# Designing a minibinder against RecX

The target is the regulatory protein RecX from Cardiobacteriaceae.

Target sequence: MKNDELARDFERRCLALLAQREYSRAELAAKAADIAPEIVSAVLDKLAADGWQSDQRFCAVWVRSKAERGDGAQKIRQALKQRGIADALIAEQCAQFDWFALAERLYRKKYTKPAHDLKEQAKRQRFLAQRGFSFAEIRHAQSVFESEHHDAHAEHR

Starting binder: SDRELKERLGLILFDYYKEKHGPHLRSLGFSDDEIDVPVVRRVMSKLGATDAFFNPEAPDDAIAASLSSADDDPNSFTAANFLRRVRRR

Structure prediction before any mutation:
């Protein structure tokens, strides 16, 4: 009876949390203070079987939301790993995005003119690296931006 | 329209999920009003609606607003608009 009360209380709390947003299984498990692991597992298995909780949905929503906000794949992968999402699922969801194009989009959103010297160029690279883009994606975004903005003012007469 | 089709399917799914899961959710201590929010989220997830955004630090009412991935158009098919539609029935 007491284990049934603990299980129901935990399930209620998880469902209340899931009503607010998607959670990973590991995030919910971490909220199970002083509850036997087999009870936690049984509740989380039930929530997943009924479709209330899904690591797949959590991962998909996370990747889409963060990519739209300008985060790069490296930052997104790190955050998802910390939340217990399997590497295969992270790779599957991240593969649906063109990270080179997303780096271009962020670069164009942030900057309107080519870097005027190497110091500014390095500053821009650090900015995109801090957002989680790879060196290859950053070099690509800079190269495309500069080819789009070469002396176009001389040609607008 | 595609929005109206999703809304009609959503209402059918809402009634199905609430009937299917309602007794168990009530046994856990949820009121009928409290049940509607997770059931709406379950419906949106089933339909693959693109407004299923999340912010782990958002409060409850901000989550409803943040689930509106499109403009703040009251006619768009979002979790917030769908919850209001369910409750206006």
């Amino acid at each position: 009876m007491k284990n049934d009360e603990l299980a129901r209380d935990f399930e209620r709390r998880c469902l209340a949390l899931l009503a607010q947003r998607e959670y990973s299984r590991a995030e919910l498990a971490a909220k199970a203070a002083d509850i036997a692991p087999e009870i936690v597992s049984a509740v989380l298995d039930k929530l997943a079987a009924d479709g209330w909780q899904s690591d797949q949905r959590f991962c998909a929503v996370w990747v889409r939301s963060k990519a739209e906000r300008g985060d790069g794949a490296q930052k997104i992968r790190q955050a998802l790993k910390q939340r217990g999402i399997a590497d295969a699922l992270i790779a599957e969801q991240c593969a649906q995005f063109d990270w080179f194009a997303l780096a271009e989009r962020l670069y164009r959103k942030k900057y309107t003119k080519p870097a005027h010297d190497l110091k500014e160029q390095a500053k821009r690279q650090r900015f995109l690296a801090q957002r989680g883009f790879s060196f290859a994606e950053i070099r690509h975004a800079q190269s495309v931006f500069e080819s789009e903005h070469h002396d176009a003012h001389a040609e607008h007469r | 329209s595609d929005r109206e089709l999703k809304e009609r399917l959503g209402l059918i799914l809402f009634d199905y999920y609430k009937e299917k899961h309602g007794p168990h959710l009530r046994s856990l201590g949820f009121s009928d009003d409290e049940i509607d929010v997770p059931v709406v989220r379950r419906v949106m997830s089933k339909l693959g609606a693109t407004d299923a955004f999340f912010n782990p630090e958002a409060p409850d009412d901000a989550i409803a607003a943040s689930l509106s991935s499109a403009d703040d158009d009251p006619n768009s098919f979002t979790a917030a608009n769908f919850l209001r539609r369910v409750r206006r029935r």

All structures and outcomes here are computed rather than measured, with the effect of each change inferred from the modelled interface.

## The end of the binder's first helix

The first design combines L28F, V37L, A52G and F54I, and its predicted hold on RecX is far looser than that of the starting binder, our incumbent. Binder Leu28 lies against the target's Arg8, Glu11 and Arg12, while Val37 meets target Ala19 and Phe54 meets target Val61. The variant has no reliable docking, so we cannot see which contact gives way.

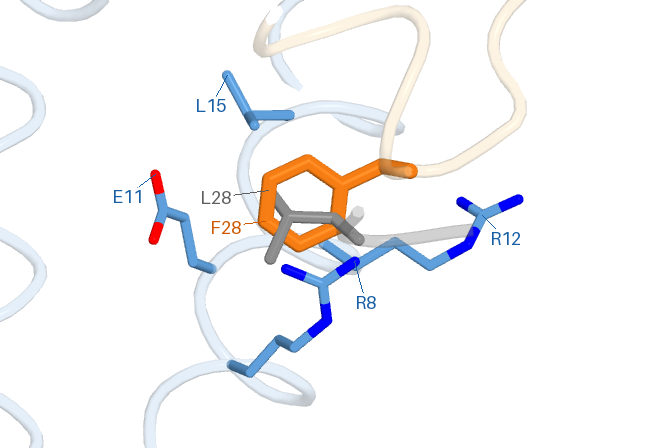
L28F beside target Arg8, Glu11, Arg12 and Leu15, with the old side chain gray, the new one orange and target residues blue. Dashes in these pictures mark polar contacts in a single prediction; a bond that most other predictions lack is treated as absent in the text.

With L28F, E34D and F54L, the model says the interface weakens drastically, and again the binder finds no convincing position. Binder Glu34 only grazes target Arg12. An aromatic ring may be too bulky at 28, but both designs also replace Phe54, so the blame stays shared.

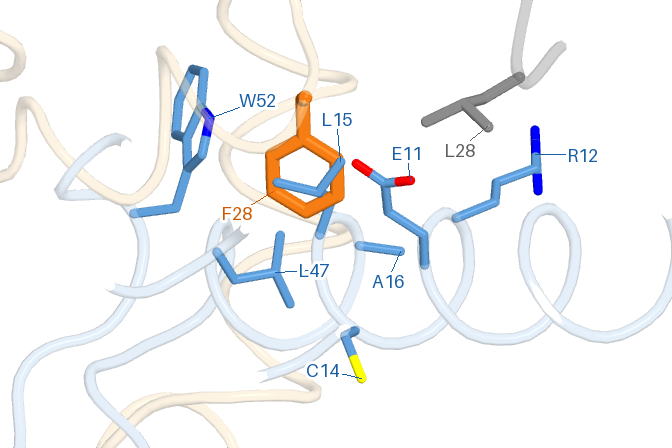
L28F laid onto the earlier pose, with target Glu11, Arg12, Leu15 and Trp52 among the residues drawn.

## Around target Trp52

After R42K, A52I and I63D, predicted affinity is essentially unchanged. In the binder's second helix, Lys42 keeps the arginine's hydrogen bond to the backbone of target Asp50 and still leans on target Trp52, suggesting that either long, basic side chain serves. Binder position 52 stays out of contact, and Asp63 gives up the isoleucine's contact with target Gln20. The pose shifts and binder His21 leaves target Asp50, at no evident cost.

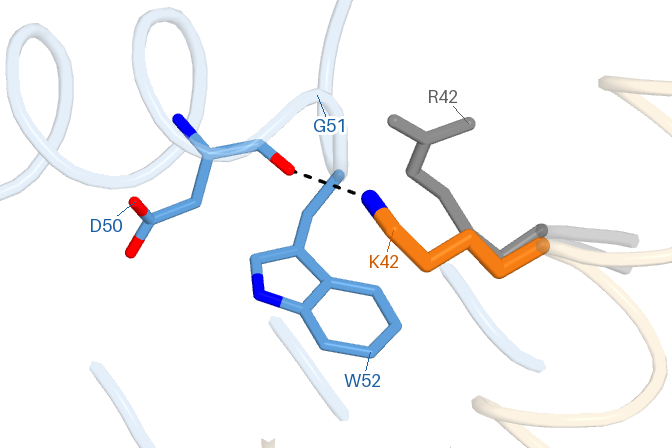
R42K beside target Asp50, Gly51 and Trp52.

H21L, D60L and I63V leave the modelled grip much looser, with no dependable pose. Binder His21 rests against target Asp50 and Trp52, while binder positions 60 and 63 lie near target Gln20. Leucine may suit that partly polar site poorly, though this design cannot isolate it.

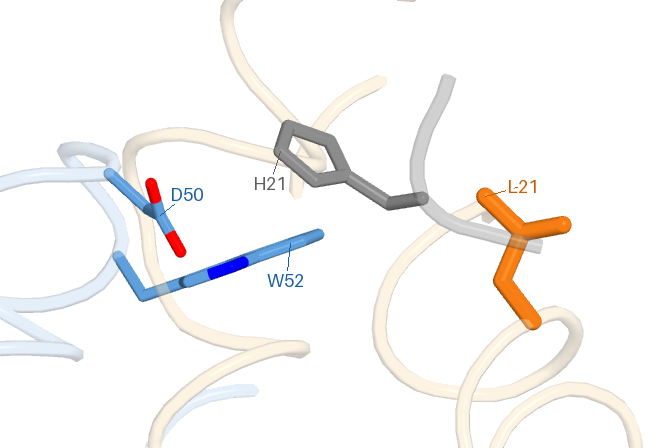
H21L laid onto the earlier pose, beside target Asp50 and Trp52.

The model finds that P38F, R42E and D60V weaken the interface. Binder Phe38 adds target Leu15 to the proline's partners, Ala19 and Trp52, and Val60 settles against target Gln20. But Glu42 loses the hydrogen bond to target Asp50, plausibly because a carboxylate cannot donate one to a backbone carbonyl. Binder Ser45 also leaves target Arg57, while binder Arg41 gains a salt bridge to target Glu22 but comes close to the like-charged Arg57.

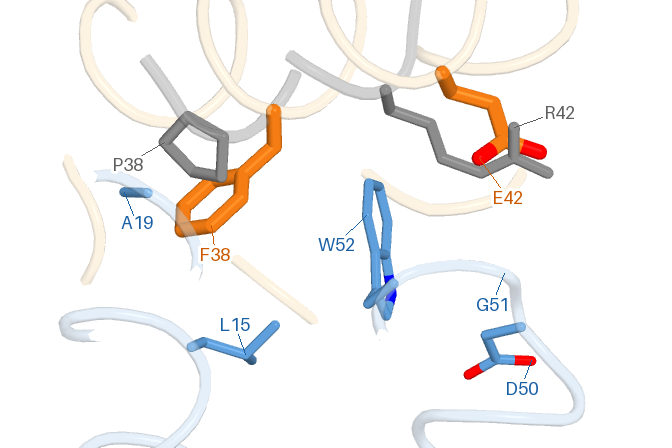
P38F and R42E with target Leu15, Ala19, Asp50, Gly51 and Trp52.

## The binder's third helix and adjoining loop

With V43T, F53D, P59T and A64K, predicted affinity rises, and this design becomes the incumbent, carrying all four changes forward. None makes a substantial contact: Thr43 and Thr59 have no steady partner, Lys64 brushes target Gln20, and Asp53 trades a glancing contact with target Val61 for one with Arg69. The backbone of binder Phe54 gains a hydrogen bond to that arginine, although binder Phe30 and Arg41 lose some contacts. An acid near Arg69 may help seat the loop, but no single change can take the credit.

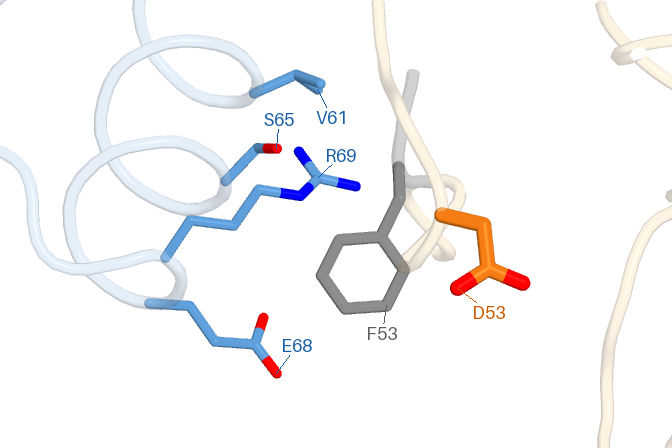
F53D near target Val61, Ser65, Glu68 and Arg69.

## The face bearing target Arg12 and Ala19

L28V, P38K and E57R loosen the predicted hold severely, leaving the docking unresolved. Valine shortens the side chain that reaches target Arg8 and Glu11, lysine brings charge to the nonpolar patch of target Ala19 and Trp52, and the binder's new Arg57 sits where glutamate skimmed target Lys66. Any of these could hurt.

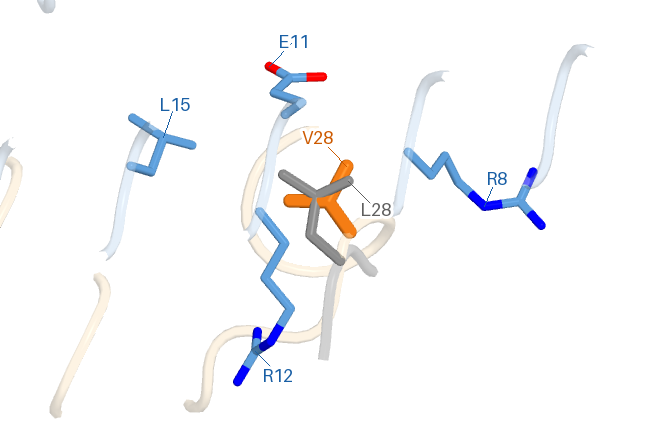
L28V beside target Arg8, Glu11, Arg12 and Leu15.

For L28M, R41F and S45D, the model reports a far weaker interface and no trustworthy pose. In the incumbent, binder Arg41 hydrogen-bonds to the backbone of target Ala19 and Gln20, which a phenyl ring cannot do, and Ser45 touches target Arg57. Even flexible methionine at 28 comes with a large loss, though again in company.

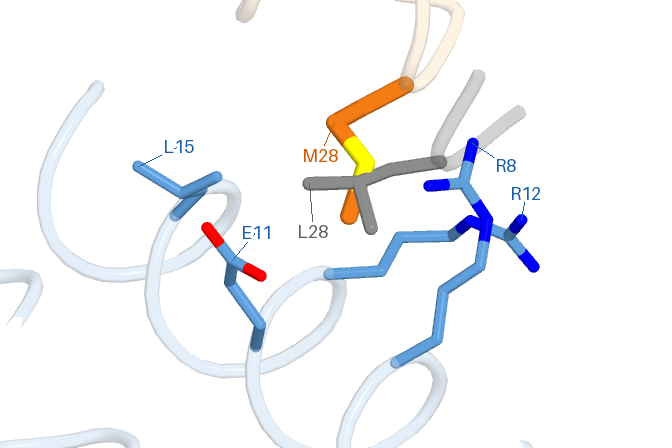
L28M beside target Arg8, Glu11, Arg12 and Leu15.

## The site around target Trp62

L25Q, F54Y, N55Q and P56V cost a great deal of predicted affinity, and the binder cannot be placed with confidence. In the incumbent, Phe54 nestles among target Arg21, Glu22, Phe58, Val61 and Trp62, with Pro56 against Arg21 and Trp62 and Asn55 at the margin. An added hydroxyl and the loss of proline's rigidity could disturb this loop. Separately, L25Q makes a contact with target Trp52 polar.

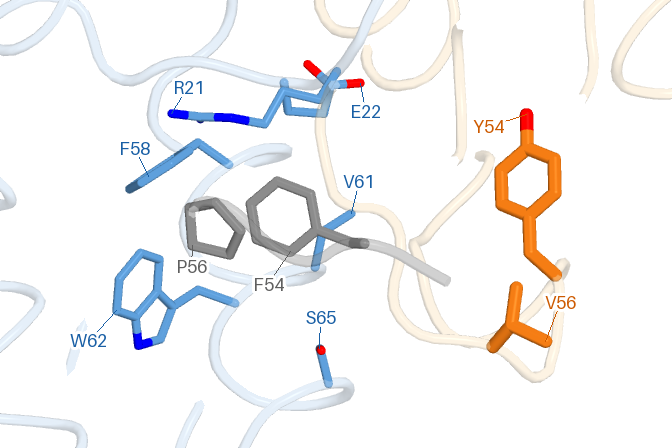
F54Y and P56V laid onto the earlier pose, with target Arg21, Glu22, Phe58, Val61, Trp62 and Ser65.

## The binder's second helix and preceding loop

P38I, K46A and E57N tighten the predicted hold, and all three pass into a new incumbent. Binder Ile38 keeps contact with target Trp52 but not Ala19, Ala46 has no steady partner, and Asn57 skims target Lys66 as the glutamate did. The contacts do not explain the gain. Replacing proline, and adding alanine, might simply steady the helix.

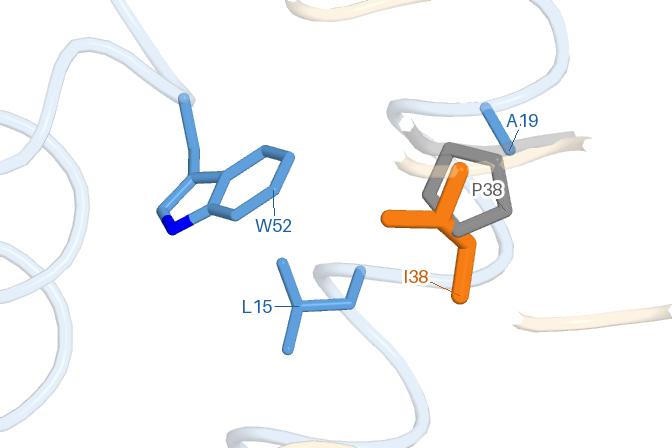
P38I with target Leu15, Ala19 and Trp52.

According to the model, F30T, I38F, S45D and N55A weaken the interface. Binder Phe38 reaches target Leu15, Leu18, Ala19 and Trp52, and Asp45 forms a salt bridge with target Arg57, while Ala55 touches nothing steadily. However, Thr30 gives up most of the ring's contact with target Arg12 and Leu15. The pose shifts, and binder Leu28 loses its backbone hydrogen bond to Arg12. The new contacts apparently do not repay these losses.

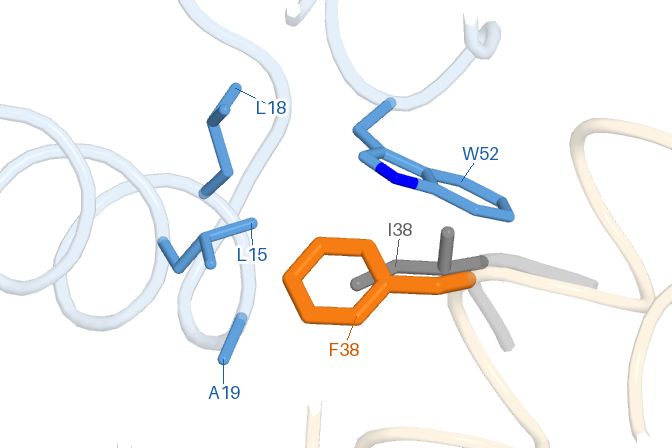
I38F with target Leu15, Leu18, Ala19 and Trp52, the old binder laid onto the new pose.

With G29E, F30N and S45Q, computed affinity falls sharply. Binder Glu29 retains the backbone hydrogen bond to target Arg12, and Gln45 hydrogen-bonds to target Glu22 and Arg57. Yet Asn30 hardly reaches Arg12 and leaves Leu15 altogether. As the pose moves, binder Asp51 loses its salt bridge to target Arg64, and binder Phe54 and Pro56 lose target Phe58 and Trp62, respectively. Both small polar replacements of Phe30 accompany losses, suggesting that the ring helps position the binder.

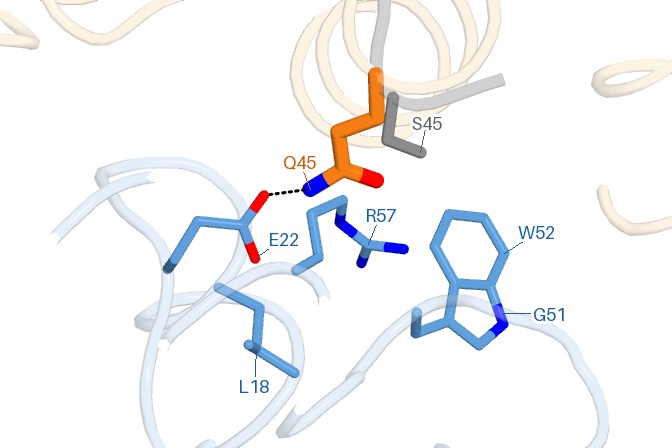
S45Q with target Leu18, Glu22, Gly51, Trp52 and Arg57.

## From target Trp52 across to Arg64

V37Y, F54N and A58W leave the predicted grip about as it was. That is surprising, because binder Asn54 keeps none of the phenylalanine's contacts and Pro56 leaves target Trp62. In the shifted pose, binder Tyr37 lies against target Ala19, Trp58 brushes target Val61 and Ser65, and Ser45 hydrogen-bonds to target Glu22. These may compensate; either way, Phe54 is not indispensable.

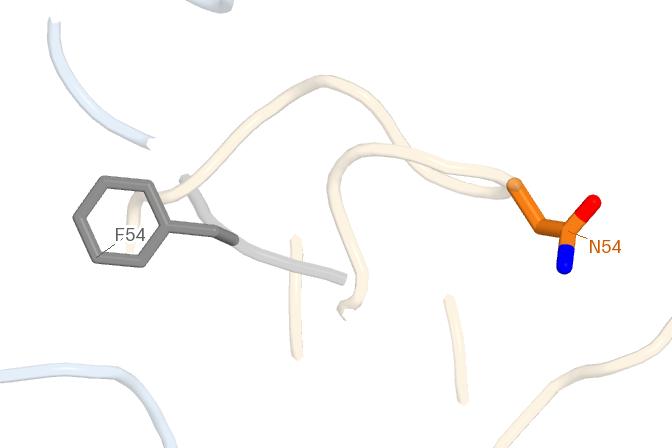
F54N, with the old binder laid onto the new pose and no target residue near enough to draw.

The model has R42L, T43I, P56L and T59D weakening the interface. Binder Leu42 still touches target Gly51 and Trp52 but, like glutamate earlier, cannot donate the hydrogen bond to target Asp50. Leu56 loses the proline's contacts, and positions 43 and 59 remain without partners. The pose shifts, again breaking the salt bridge from binder Asp51 to target Arg64 and trimming the contacts of Phe54.

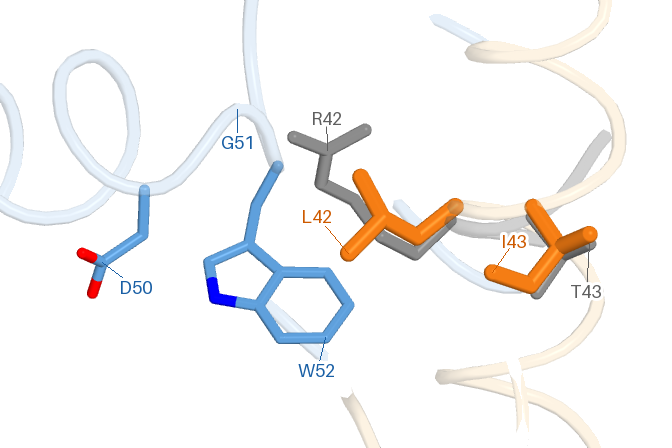
R42L and T43I, shown with target Asp50, Gly51 and Trp52.

After T50D, N55D and A58S, predicted affinity stays about level, so the incumbent stands. Binder Asp50 replaces a hydrogen bond to target Glu22 with a like-charge approach, but binder Ser45 picks up a hydrogen bond to that glutamate, perhaps offsetting the cost. Asp55 and Ser58 only graze target Arg21 and Gln20, respectively.

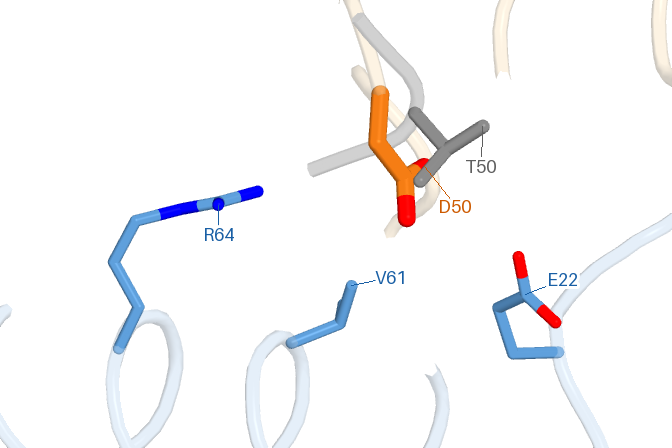
T50D with target Glu22, Val61 and Arg64.

## What RecX asks of a binder

The best design overall carries P38I, V43T, K46A, F53D, E57N, P59T and A64K, and its confidently modelled interface is predicted to bind better than the starting one.

Final binder: SDRELKERLGLILFDYYKEKHGPHLRSLGFSDDEIDVIVVRRTMSALGATDADFNPNATDDAIKASLSSADDDPNSFTAANFLRRVRRR

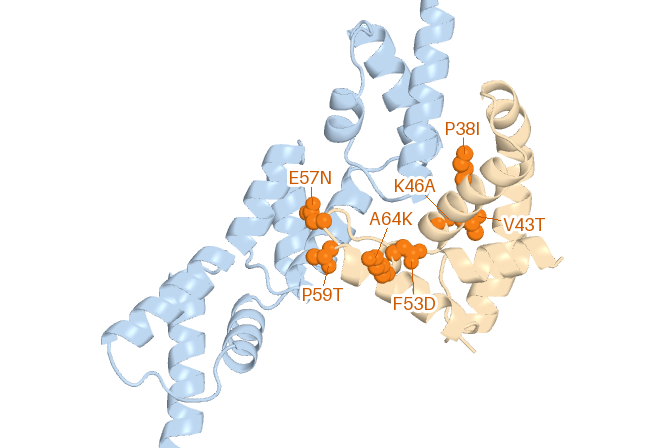
The final complex, with the target pale blue, the binder pale orange and side chains that differ from the start as orange spheres.

Because changes always came in groups, each preference is an inference. Against target Arg8, Glu11, Arg12 and Leu15, the predictions favor leucine at binder position 28 and a large hydrophobic ring at 30, with His24 hydrogen-bonding to target Glu11 and Lys46. Around target Trp52, they favor binder His21, isoleucine at 38, and arginine or lysine at 42 to reach the target's Asp50 backbone. Binder Arg41 sits against target Ala19, and a small serine at 45 against target Arg57.

Farther along, the predictions favor keeping binder Asp51 paired with target Arg64. Binder Phe54 and Pro56 cover the site around target Trp62, although a shifted pose can do without that packing.

The changes to avoid are replacing Leu28, making position 30 small and polar, putting phenylalanine or lysine at 38, and removing the hydrogen-bond donor at 42. Extra contacts, including those of aspartate or glutamine at 45, do not by themselves improve predicted binding; the gains come from designs whose changes add little direct contact.